# Substitutions in a nanobody modelled against a glycosyl hydrolase

The surface covered by the binder was a patch of strands and adjoining loops on a glycosyl hydrolase from Alphaproteobacteria, where small polar residues lay beside aromatic ones. The target sequence may represent a single domain of the enzyme, and the binder was a nanobody (VHH) of 125 residues. All structures and effects on binding were computed, and none was measured.

Target: MPLPEDETINALVSAASLPTRLYAALPSGIWESQDAGVVWSQRSSASALAVAVHPTNADHVVAVTGNGLFESRDGGANWTALARA

Starting nanobody: QVQLVESGGGSVQAGGSLRLSCAASGSLSSIYVVGWFRQAPGKEREGVAALNTGTRSPYYADSVKGRFTVSLDNAKNTVYLQMNSLKPEDTALYYCAASDINLTNVDNPKNYAYWGQGTQVTVSA

In silico complex, binder last:
């Protein structure tokens, strides 16, 4: 699935330990690619402002959303709130 | 934005049944998880049941397994909690909650962004 073409990309990061893994923060949510941006999967519909990935673990991601700060340890498939907005 | 309204609470005798409803404003298409929580006086809010809206995979707290069933009616934008074989220990204010992100711990209320006002369930001995 491509990224939504009519949305602002608020943040885009690659995982240093696995550079083909990308995470994008969009108004439509958090999006993830395993193939350097060829195919994207939506991992959240929570509007996202920022995203960061752990330097040695491409599955460990933190995102800033309109609903708070969230952490994933499984590449964005599941999340836990670290702080609420 | 999602607004949630619970209904169906009331008083029943032990062994009875109630069905709670959680009506959502708008579409549940942006919602990944719906959870049911309860809070008795003097206790912390605890997870009771949850439903992944895509896979329809349910979660139940051990204390309610086999007695409670969570379900979703997409056409009505409504999630249900069928409560059977009710016990006095089930007496609590019951809340519906929703998440626009998939959750590792569906029973943790801190993970949910949207909450209803609650509906009281009272089970007399």
């Amino acid at each position: 699935m491509p990224l939504p073409e009519d949305e602002t990309i608020n943040a885009l990061v690659s995982a240093a330990s696995l550079p083909t893994r990308l995470y994008a923060a969009l108004p439509s949510g958090i999006w993830e690619s395993q193939d350097a941006g060829v195919v994207w999967s939506q991992r959240s519909s929570a509007s996202a402002l920022a995203v960061a990935v752990h330097p040695t673990n491409a599955d460990h991601v933190v995102a800033v959303t309109g609903n708070g700060l969230f952490e994933s340890r499984d590449g964005g498939a599941n999340w836990t709130a670290l702080a609420r907005a | 934005q999602v607004q949630l309204v619970e209904s169906g609470g009331g008083s029943v005798q032990a062994g009875g049944s109630l069905r709670l409803s959680c009506a959502a404003s708008g579409s549940l298409s942006s919602i990944y998880v719906v959870g049911w929580f309860r809070q008795a006086p003097g206790k912390e809010r605890e997870g009771v049941a949850a439903l992944n809206t895509g896979t329809r995979s349910p979660y139940y707290a051990d204390s309610v397994k086999g007695r409670f069933t969570v379900s979703l009616d997409n056409a009505k934008n409504t999630v249900y909690l069928q409560m059977n074989s009710l016990k006095p220990e089930d007496t609590a204010l019951y809340y519906c909650a929703a998440s626009d992100i998939n959750l590792t711990n569906v029973d943790n209320p801190k993970n949910y962004a949207y909450w209803g006002q609650g509906t009281q369930v009272t089970v007399s001995a």

Residues were numbered sequentially along each chain, not by an antibody scheme. Each mutant was compared with its parent, the best design up to that point. The nanobody initially met the target through its CDR1 and CDR3 loops.

## p.Val34Met

The binder's Val34, in CDR1, made no steady contact with the target. Where p.Val34Met was made, predicted affinity slipped. The mutant had no reliable docking position, which the contacts did not explain, and the parent was kept.

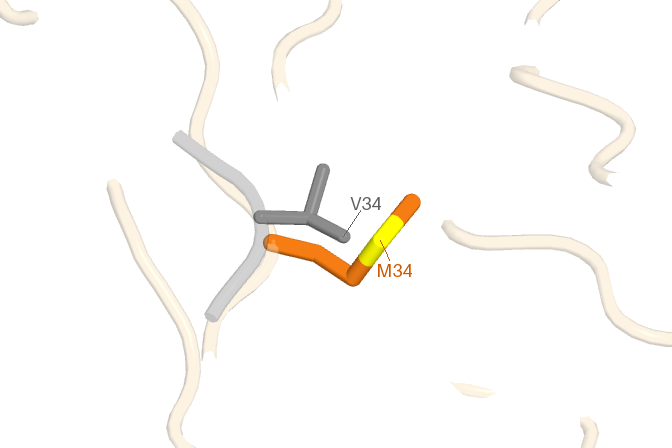
The p.Val34Met site, with no target residue near enough to draw; close-ups show old side chains in gray, new ones in orange and target residues in blue. Throughout, dashed lines are the polar contacts of just the one model drawn; a bond that most other predictions lack is treated as absent in the text.

## p.Asp100Val, p.Leu103Tyr and p.Ala113Tyr

In CDR3, Asp100 paired its backbone with target Ser45 and Ala46, rested on Ala46 and hydrogen-bonded to Asn67. Leu103 grazed target Asn78 and Trp79, while Ala113 lay against Asn67. When the triple mutant was assessed, its predicted binding was weaker than the parent's. No dependable complex emerged, and no single substitution could be blamed. All were discarded.

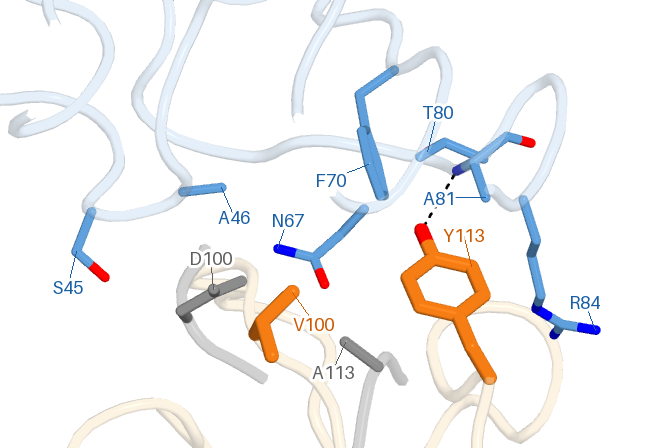
Substitutions p.Asp100Val and p.Ala113Tyr, with target residues including Ser45, Ala46 and Asn67.

## p.Tyr114Ala

The binder's Tyr114, late in CDR3, only brushed target Asn67. With p.Tyr114Ala, the nanobody was likely a poorer binder than its parent. Its placement became uncertain, perhaps because the ring had supported the loop, and tyrosine was retained.

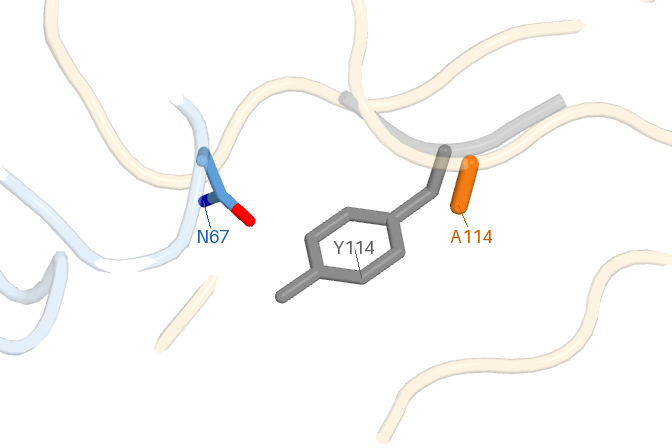
Substitution p.Tyr114Ala beside target Asn67.

## p.Ile101Ser

Ile101 of CDR3 packed against target Ser44, Phe70 and Trp79. The p.Ile101Ser mutant's predicted affinity decreased. It could not be docked with confidence and was dropped. A small polar side chain presumably covered this aromatic patch poorly.

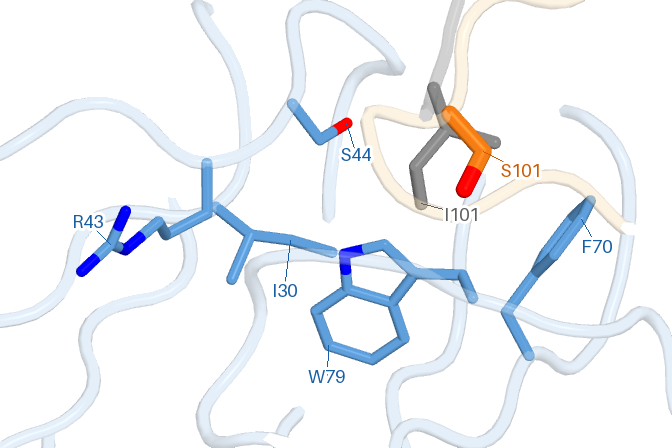
Substitution p.Ile101Ser, overlaid on the parent's pose, with target Ile30, Ser44, Phe70 and Trp79.

## p.Asn102Asp

Asn102 of CDR3 formed a main-chain hydrogen bond with target Trp79. With p.Asn102Asp, computed affinity fell. The binding mode was unresolved, and asparagine stayed. Aspartate has nearly the same shape, so its charge or the loss of the amide's hydrogen-bond donor may have been responsible.

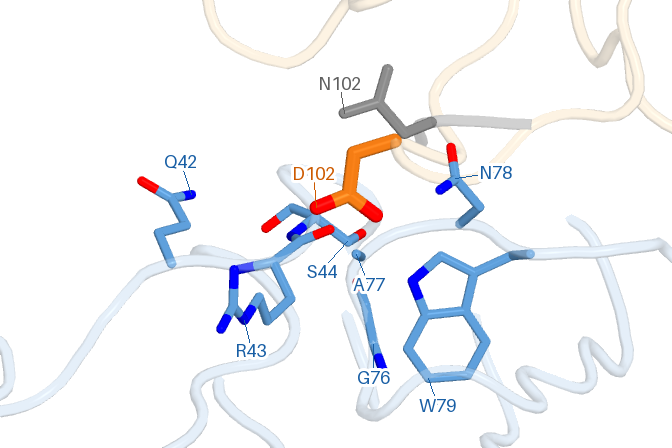
Substitution p.Asn102Asp, overlaid on the parent's pose, near target Ala77, Asn78 and Trp79.

## p.Thr104Val

The binder's Thr104, also in CDR3, likewise bonded backbone to backbone with target Trp79. With p.Thr104Val, the nanobody was predicted to grip the target less well. No trustworthy pose was obtained, and the mutant was set aside. Valine replaces threonine's hydroxyl with a methyl group, suggesting that this position preferred a polar side chain.

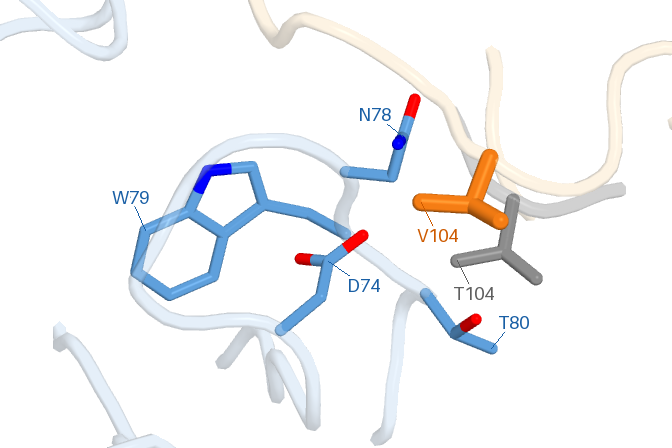
Substitution p.Thr104Val, overlaid on the parent's pose, with target Asp74, Asn78, Trp79 and Thr80.

## p.Asp100His

The binder's Asp100 lay along target Ser45 and Ala46 and hydrogen-bonded to Asn67. Where p.Asp100His was made, modelled affinity slipped. Without a credible complex, it was unclear why histidine suited the site less well, and the parent was unchanged.

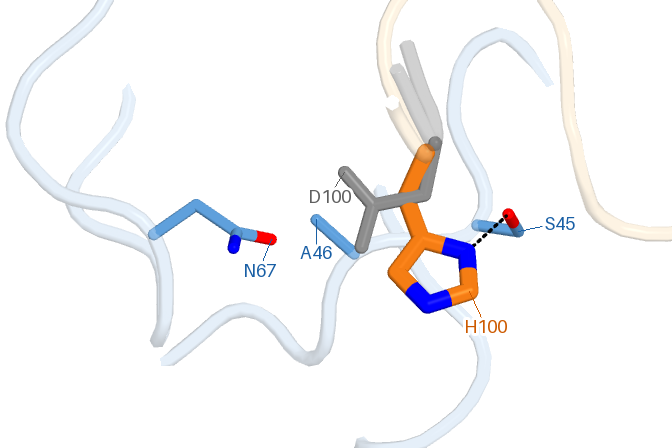
Substitution p.Asp100His with target Ser45, Ala46 and Asn67.

## p.Tyr112Val

Tyr112 of CDR3 made only glancing contact with target Arg84. The p.Tyr112Val mutant's predicted binding was weaker than the parent's. Its orientation was poorly defined, and it was not pursued. So marginal a contact hardly explained the loss, and the ring may instead have helped shape CDR3.

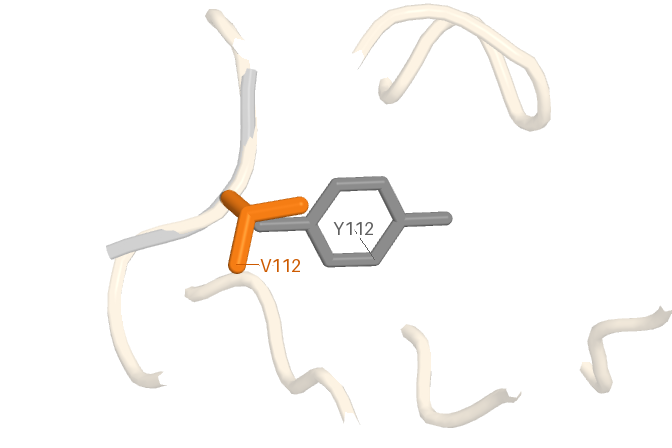
Substitution p.Tyr112Val, overlaid on the parent's pose, with no target residue close enough to draw.

## p.Ser30Gly, p.Tyr32Arg and p.Thr104Gln

In CDR1, the backbone of Ser30 hydrogen-bonded to target Ser45, and Tyr32 rested on Ser44. In CDR3, Thr104 paired with the target's Trp79 backbone. Together, these substitutions left the nanobody likely on par with its parent, which was kept.

Gly30 and Gln104 preserved the backbone bonds, and Gln104 added packing on target Asn78, whereas Arg32 merely skimmed Gln42, Ser44 and Ser45. Gains and losses may have cancelled, but the substitutions were not separated.

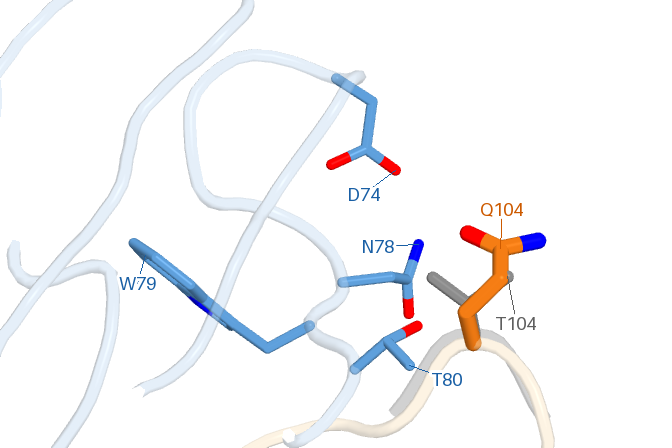
Substitution p.Thr104Gln with target Asp74, Asn78, Trp79 and Thr80.

## p.Tyr32Phe

The binder's Tyr32 packed against target Ser44. Predicted affinity decreased in the p.Tyr32Phe mutant. It had no well-defined pose and was dropped. Only a hydroxyl had been removed, and the parent's contacts did not show why that mattered in this background.

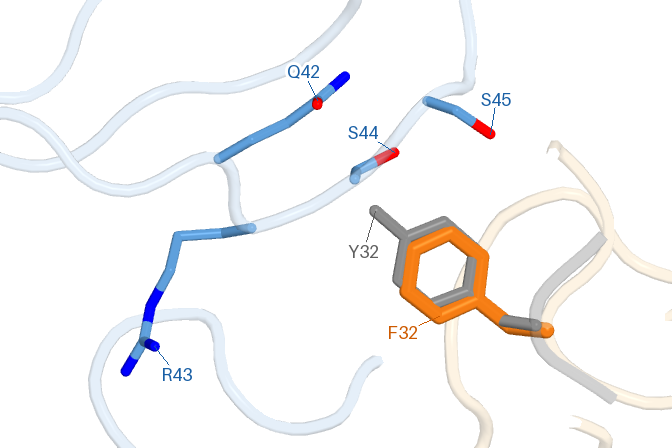
Substitution p.Tyr32Phe with target Gln42, Arg43, Ser44 and Ser45.

## p.Val34Met, p.Ile101Phe and p.Asn108Asp

Neither Val34 in CDR1 nor Asn108 in CDR3 touched the target steadily, while Ile101 sat on target Ser44, Phe70 and Trp79. With these substitutions, predicted affinity rose sharply, and the mutant became the parent.

Phe101 kept the isoleucine's contacts and also reached target Ile30 and Ala46, while Met34 and Asp108 made no lasting contact. Fuller coverage of the hydrophobic patch was the most plausible cause, although p.Ile101Phe was not tested alone. Met34, unfavorable by itself earlier, was carried forward with the others.

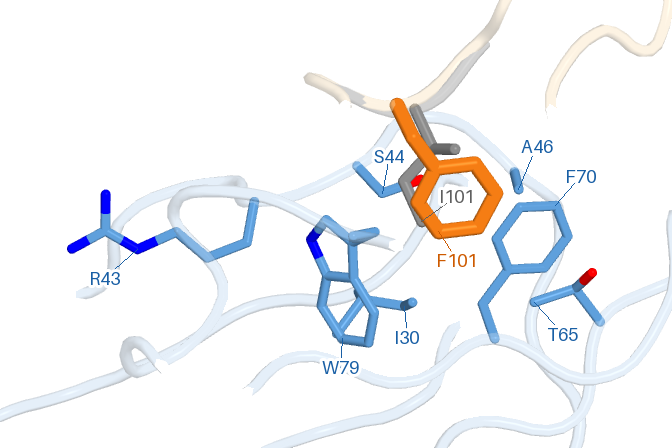
Substitution p.Ile101Phe with target Ile30, Ser44, Ala46, Phe70 and Trp79.

## p.Tyr32Met

In the new parent, Tyr32 lay across target Ser44 and Ser45. With p.Tyr32Met, the modelled grip on the target was far worse. Met32 packed only on Ser44, and the binder's Asp100 also lost its packing on Ser45. A flexible chain probably covered these serines less effectively than a flat ring, and tyrosine was retained.

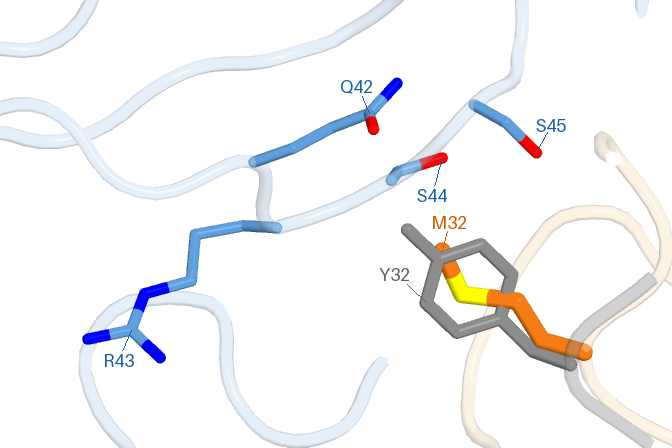
Substitution p.Tyr32Met with target Gln42, Arg43, Ser44 and Ser45.

## p.Phe101Leu

The binder's Phe101 contacted target Ile30, Ser44, Ala46, Phe70 and Trp79. Where p.Phe101Leu was made, predicted affinity dropped steeply, and the mutant was rejected.

Leu101 no longer reached target Ile30, and the binder's Asp100 lost its hydrogen bond to Asn67. Binder Asp100, Asn102 and Thr104 gained contacts with target Ala46, Asn78 and Thr80, respectively, but these did not compensate. Hydrophobicity apparently was not enough without the ring's size and shape.

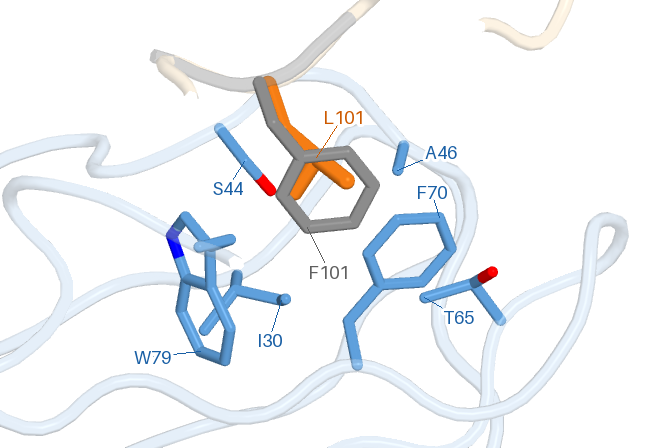
Substitution p.Phe101Leu with target Ile30, Ala46, Phe70 and Trp79.

## p.Phe101Tyr

The same binder ring, set among target Ile30, Phe70 and Trp79, was next given a hydroxyl. The p.Phe101Tyr mutant's predicted binding was far weaker than the parent's. No convincing complex was found, and phenylalanine stayed. The hydroxyl may have been crowded, or buried without a hydrogen-bond partner.

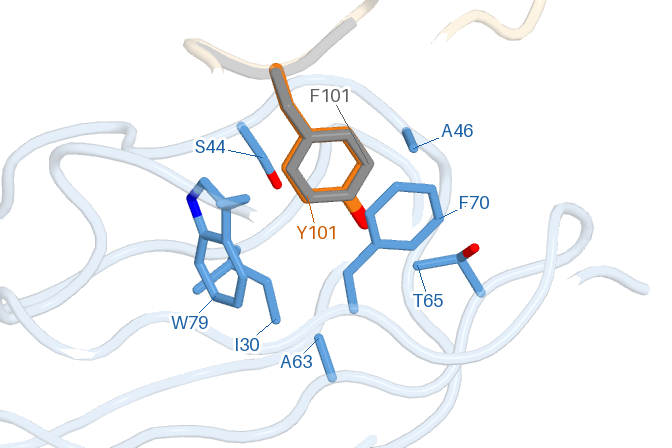
Substitution p.Phe101Tyr with target Ile30, Ala63, Thr65, Phe70 and Trp79.

## p.Ser30Lys

The binder's Ser30 hydrogen-bonded through its backbone to target Ser45. With p.Ser30Lys, the nanobody was likely a better binder, and it became the parent. Lys30 kept that bond and formed no new contact, so the contacts left the gain unexplained.

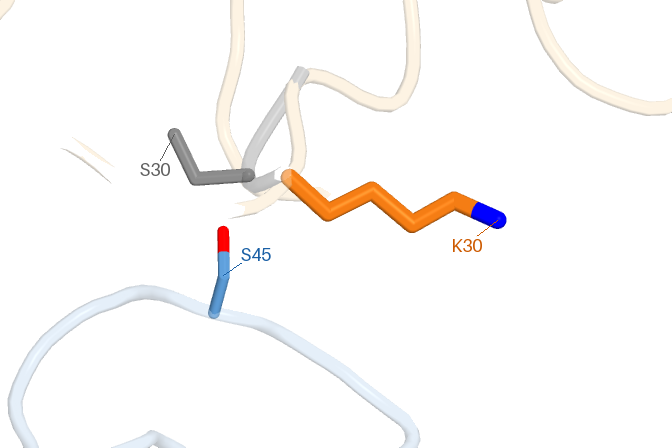
Substitution p.Ser30Lys beside target Ser45.

## p.Thr104Asp

The binder's Thr104 still paired with the backbone of target Trp79. The p.Thr104Asp mutant's predicted affinity was maintained. Asp104 preserved the pairing, packed on target Asn78 and hydrogen-bonded to Thr80, but came close to the similarly charged Asp74. Repulsion may have offset the added contacts, and threonine was kept.

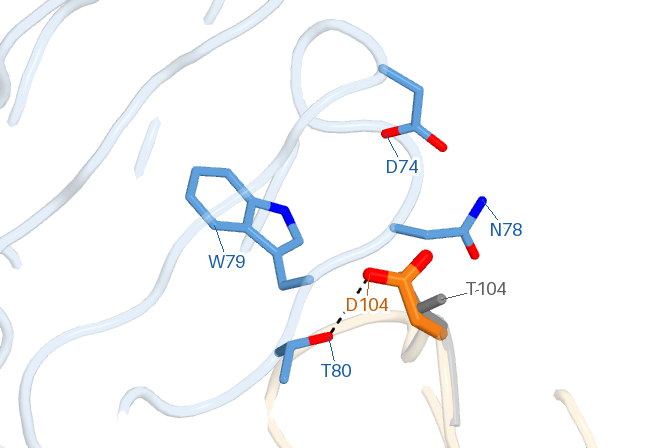
Substitution p.Thr104Asp with target Asp74, Asn78, Trp79 and Thr80.

## p.Leu103Arg

Leu103 of CDR3 lightly touched target Asn78 and Trp79. With p.Leu103Arg, computed affinity fell markedly. The mutant could not be placed reliably and was discarded. The slight contacts offered little explanation, though a long, charged side chain may have disturbed the loop between its backbone bonds to Trp79.

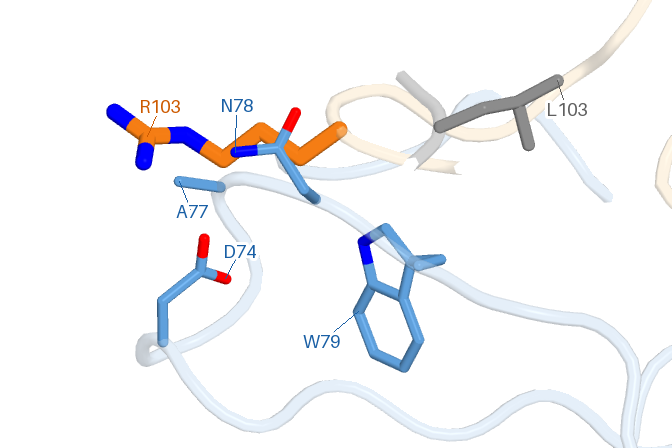
Substitution p.Leu103Arg, overlaid on the parent's pose, with target Asp74, Ala77, Asn78 and Trp79.

## p.Asp100Phe

In this parent, Asp100 made backbone hydrogen bonds to target Ser44 and Ser45, packed on Ser45 and Ala46, and hydrogen-bonded to Asn67. With p.Asp100Phe, the nanobody was predicted to grip the target better, and this mutant became the parent.

Phe100 gave up the Asn67 bond but kept the rest. Binder Lys30 gained packing on target Ser45, Phe101 reached Thr65, and Lys110 bonded to the backbone of Ala81. The nonpolar ring may have seated the loops more closely. Bulk alone seemed insufficient, since histidine had fared worse, albeit in an earlier parent.

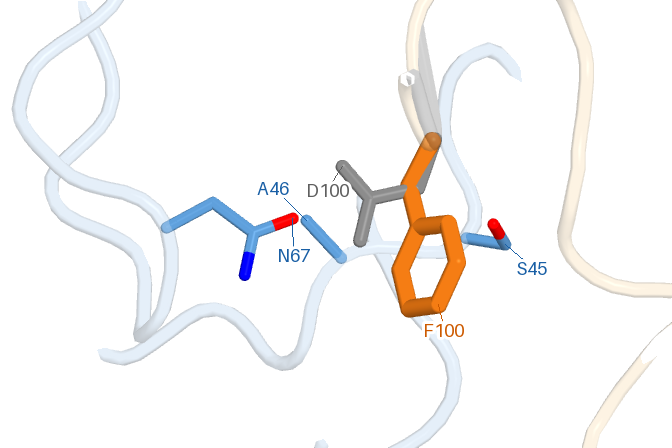
Substitution p.Asp100Phe with target Ser45, Ala46 and Asn67.

## p.Tyr32Phe in the Phe100 parent

The binder's Tyr32 still covered target Ser44 and Ser45. Where p.Tyr32Phe was made in this background, predicted affinity was preserved, and the parent was kept. Phe32 retained both contacts and also packed on target Arg43. The ring seemed sufficient here, and the earlier loss may have reflected a less secure starting interface.

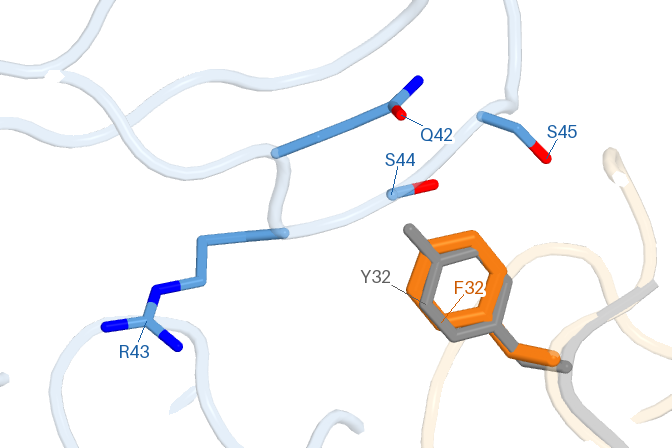
Substitution p.Tyr32Phe with target Gln42, Arg43, Ser44 and Ser45.

## The resulting design and the target's preferences

The best design carried p.Ser30Lys, p.Val34Met, p.Asp100Phe, p.Ile101Phe and p.Asn108Asp. Its interface was modelled with confidence, and its predicted binding far exceeded that of the starting nanobody.

Final nanobody: QVQLVESGGGSVQAGGSLRLSCAASGSLSKIYVMGWFRQAPGKEREGVAALNTGTRSPYYADSVKGRFTVSLDNAKNTVYLQMNSLKPEDTALYYCAASFFNLTNVDDPKNYAYWGQGTQVTVSA

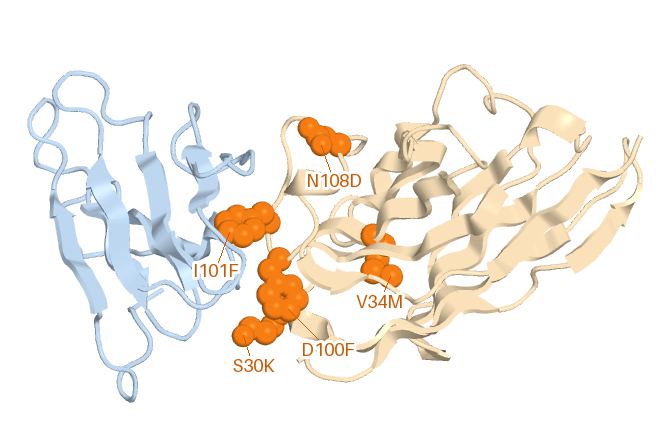
The whole final complex, with the target in pale blue, the binder in pale orange and side chains that differ from the start as orange spheres.

Above all, the predictions favored phenylalanine at binder position 101, against target Ile30, Ser44, Ala46, Thr65, Phe70 and Trp79. Around target Ser44 to Ala46, they favored phenylalanine at binder position 100, an aromatic ring at 32 and lysine at 30, with backbone hydrogen bonds from positions 30 and 100.

Binder Asn102 and Thr104 held the backbone of target Trp79, and polar replacements appeared tolerable at 104. Binder Lys110 and Asn111 bonded to target Ala81, while Ala113 and Tyr114 met Asn67. The contributions of binder Met34 and Asp108 remained unresolved.

In the parents tested, the predictions argued against serine, leucine or tyrosine at binder position 101, histidine at 100, methionine at 32, aspartate at 102, arginine at 103 and valine at 104. They also disfavored trimming the binder's Tyr112 or Tyr114, however little those rings initially touched the target.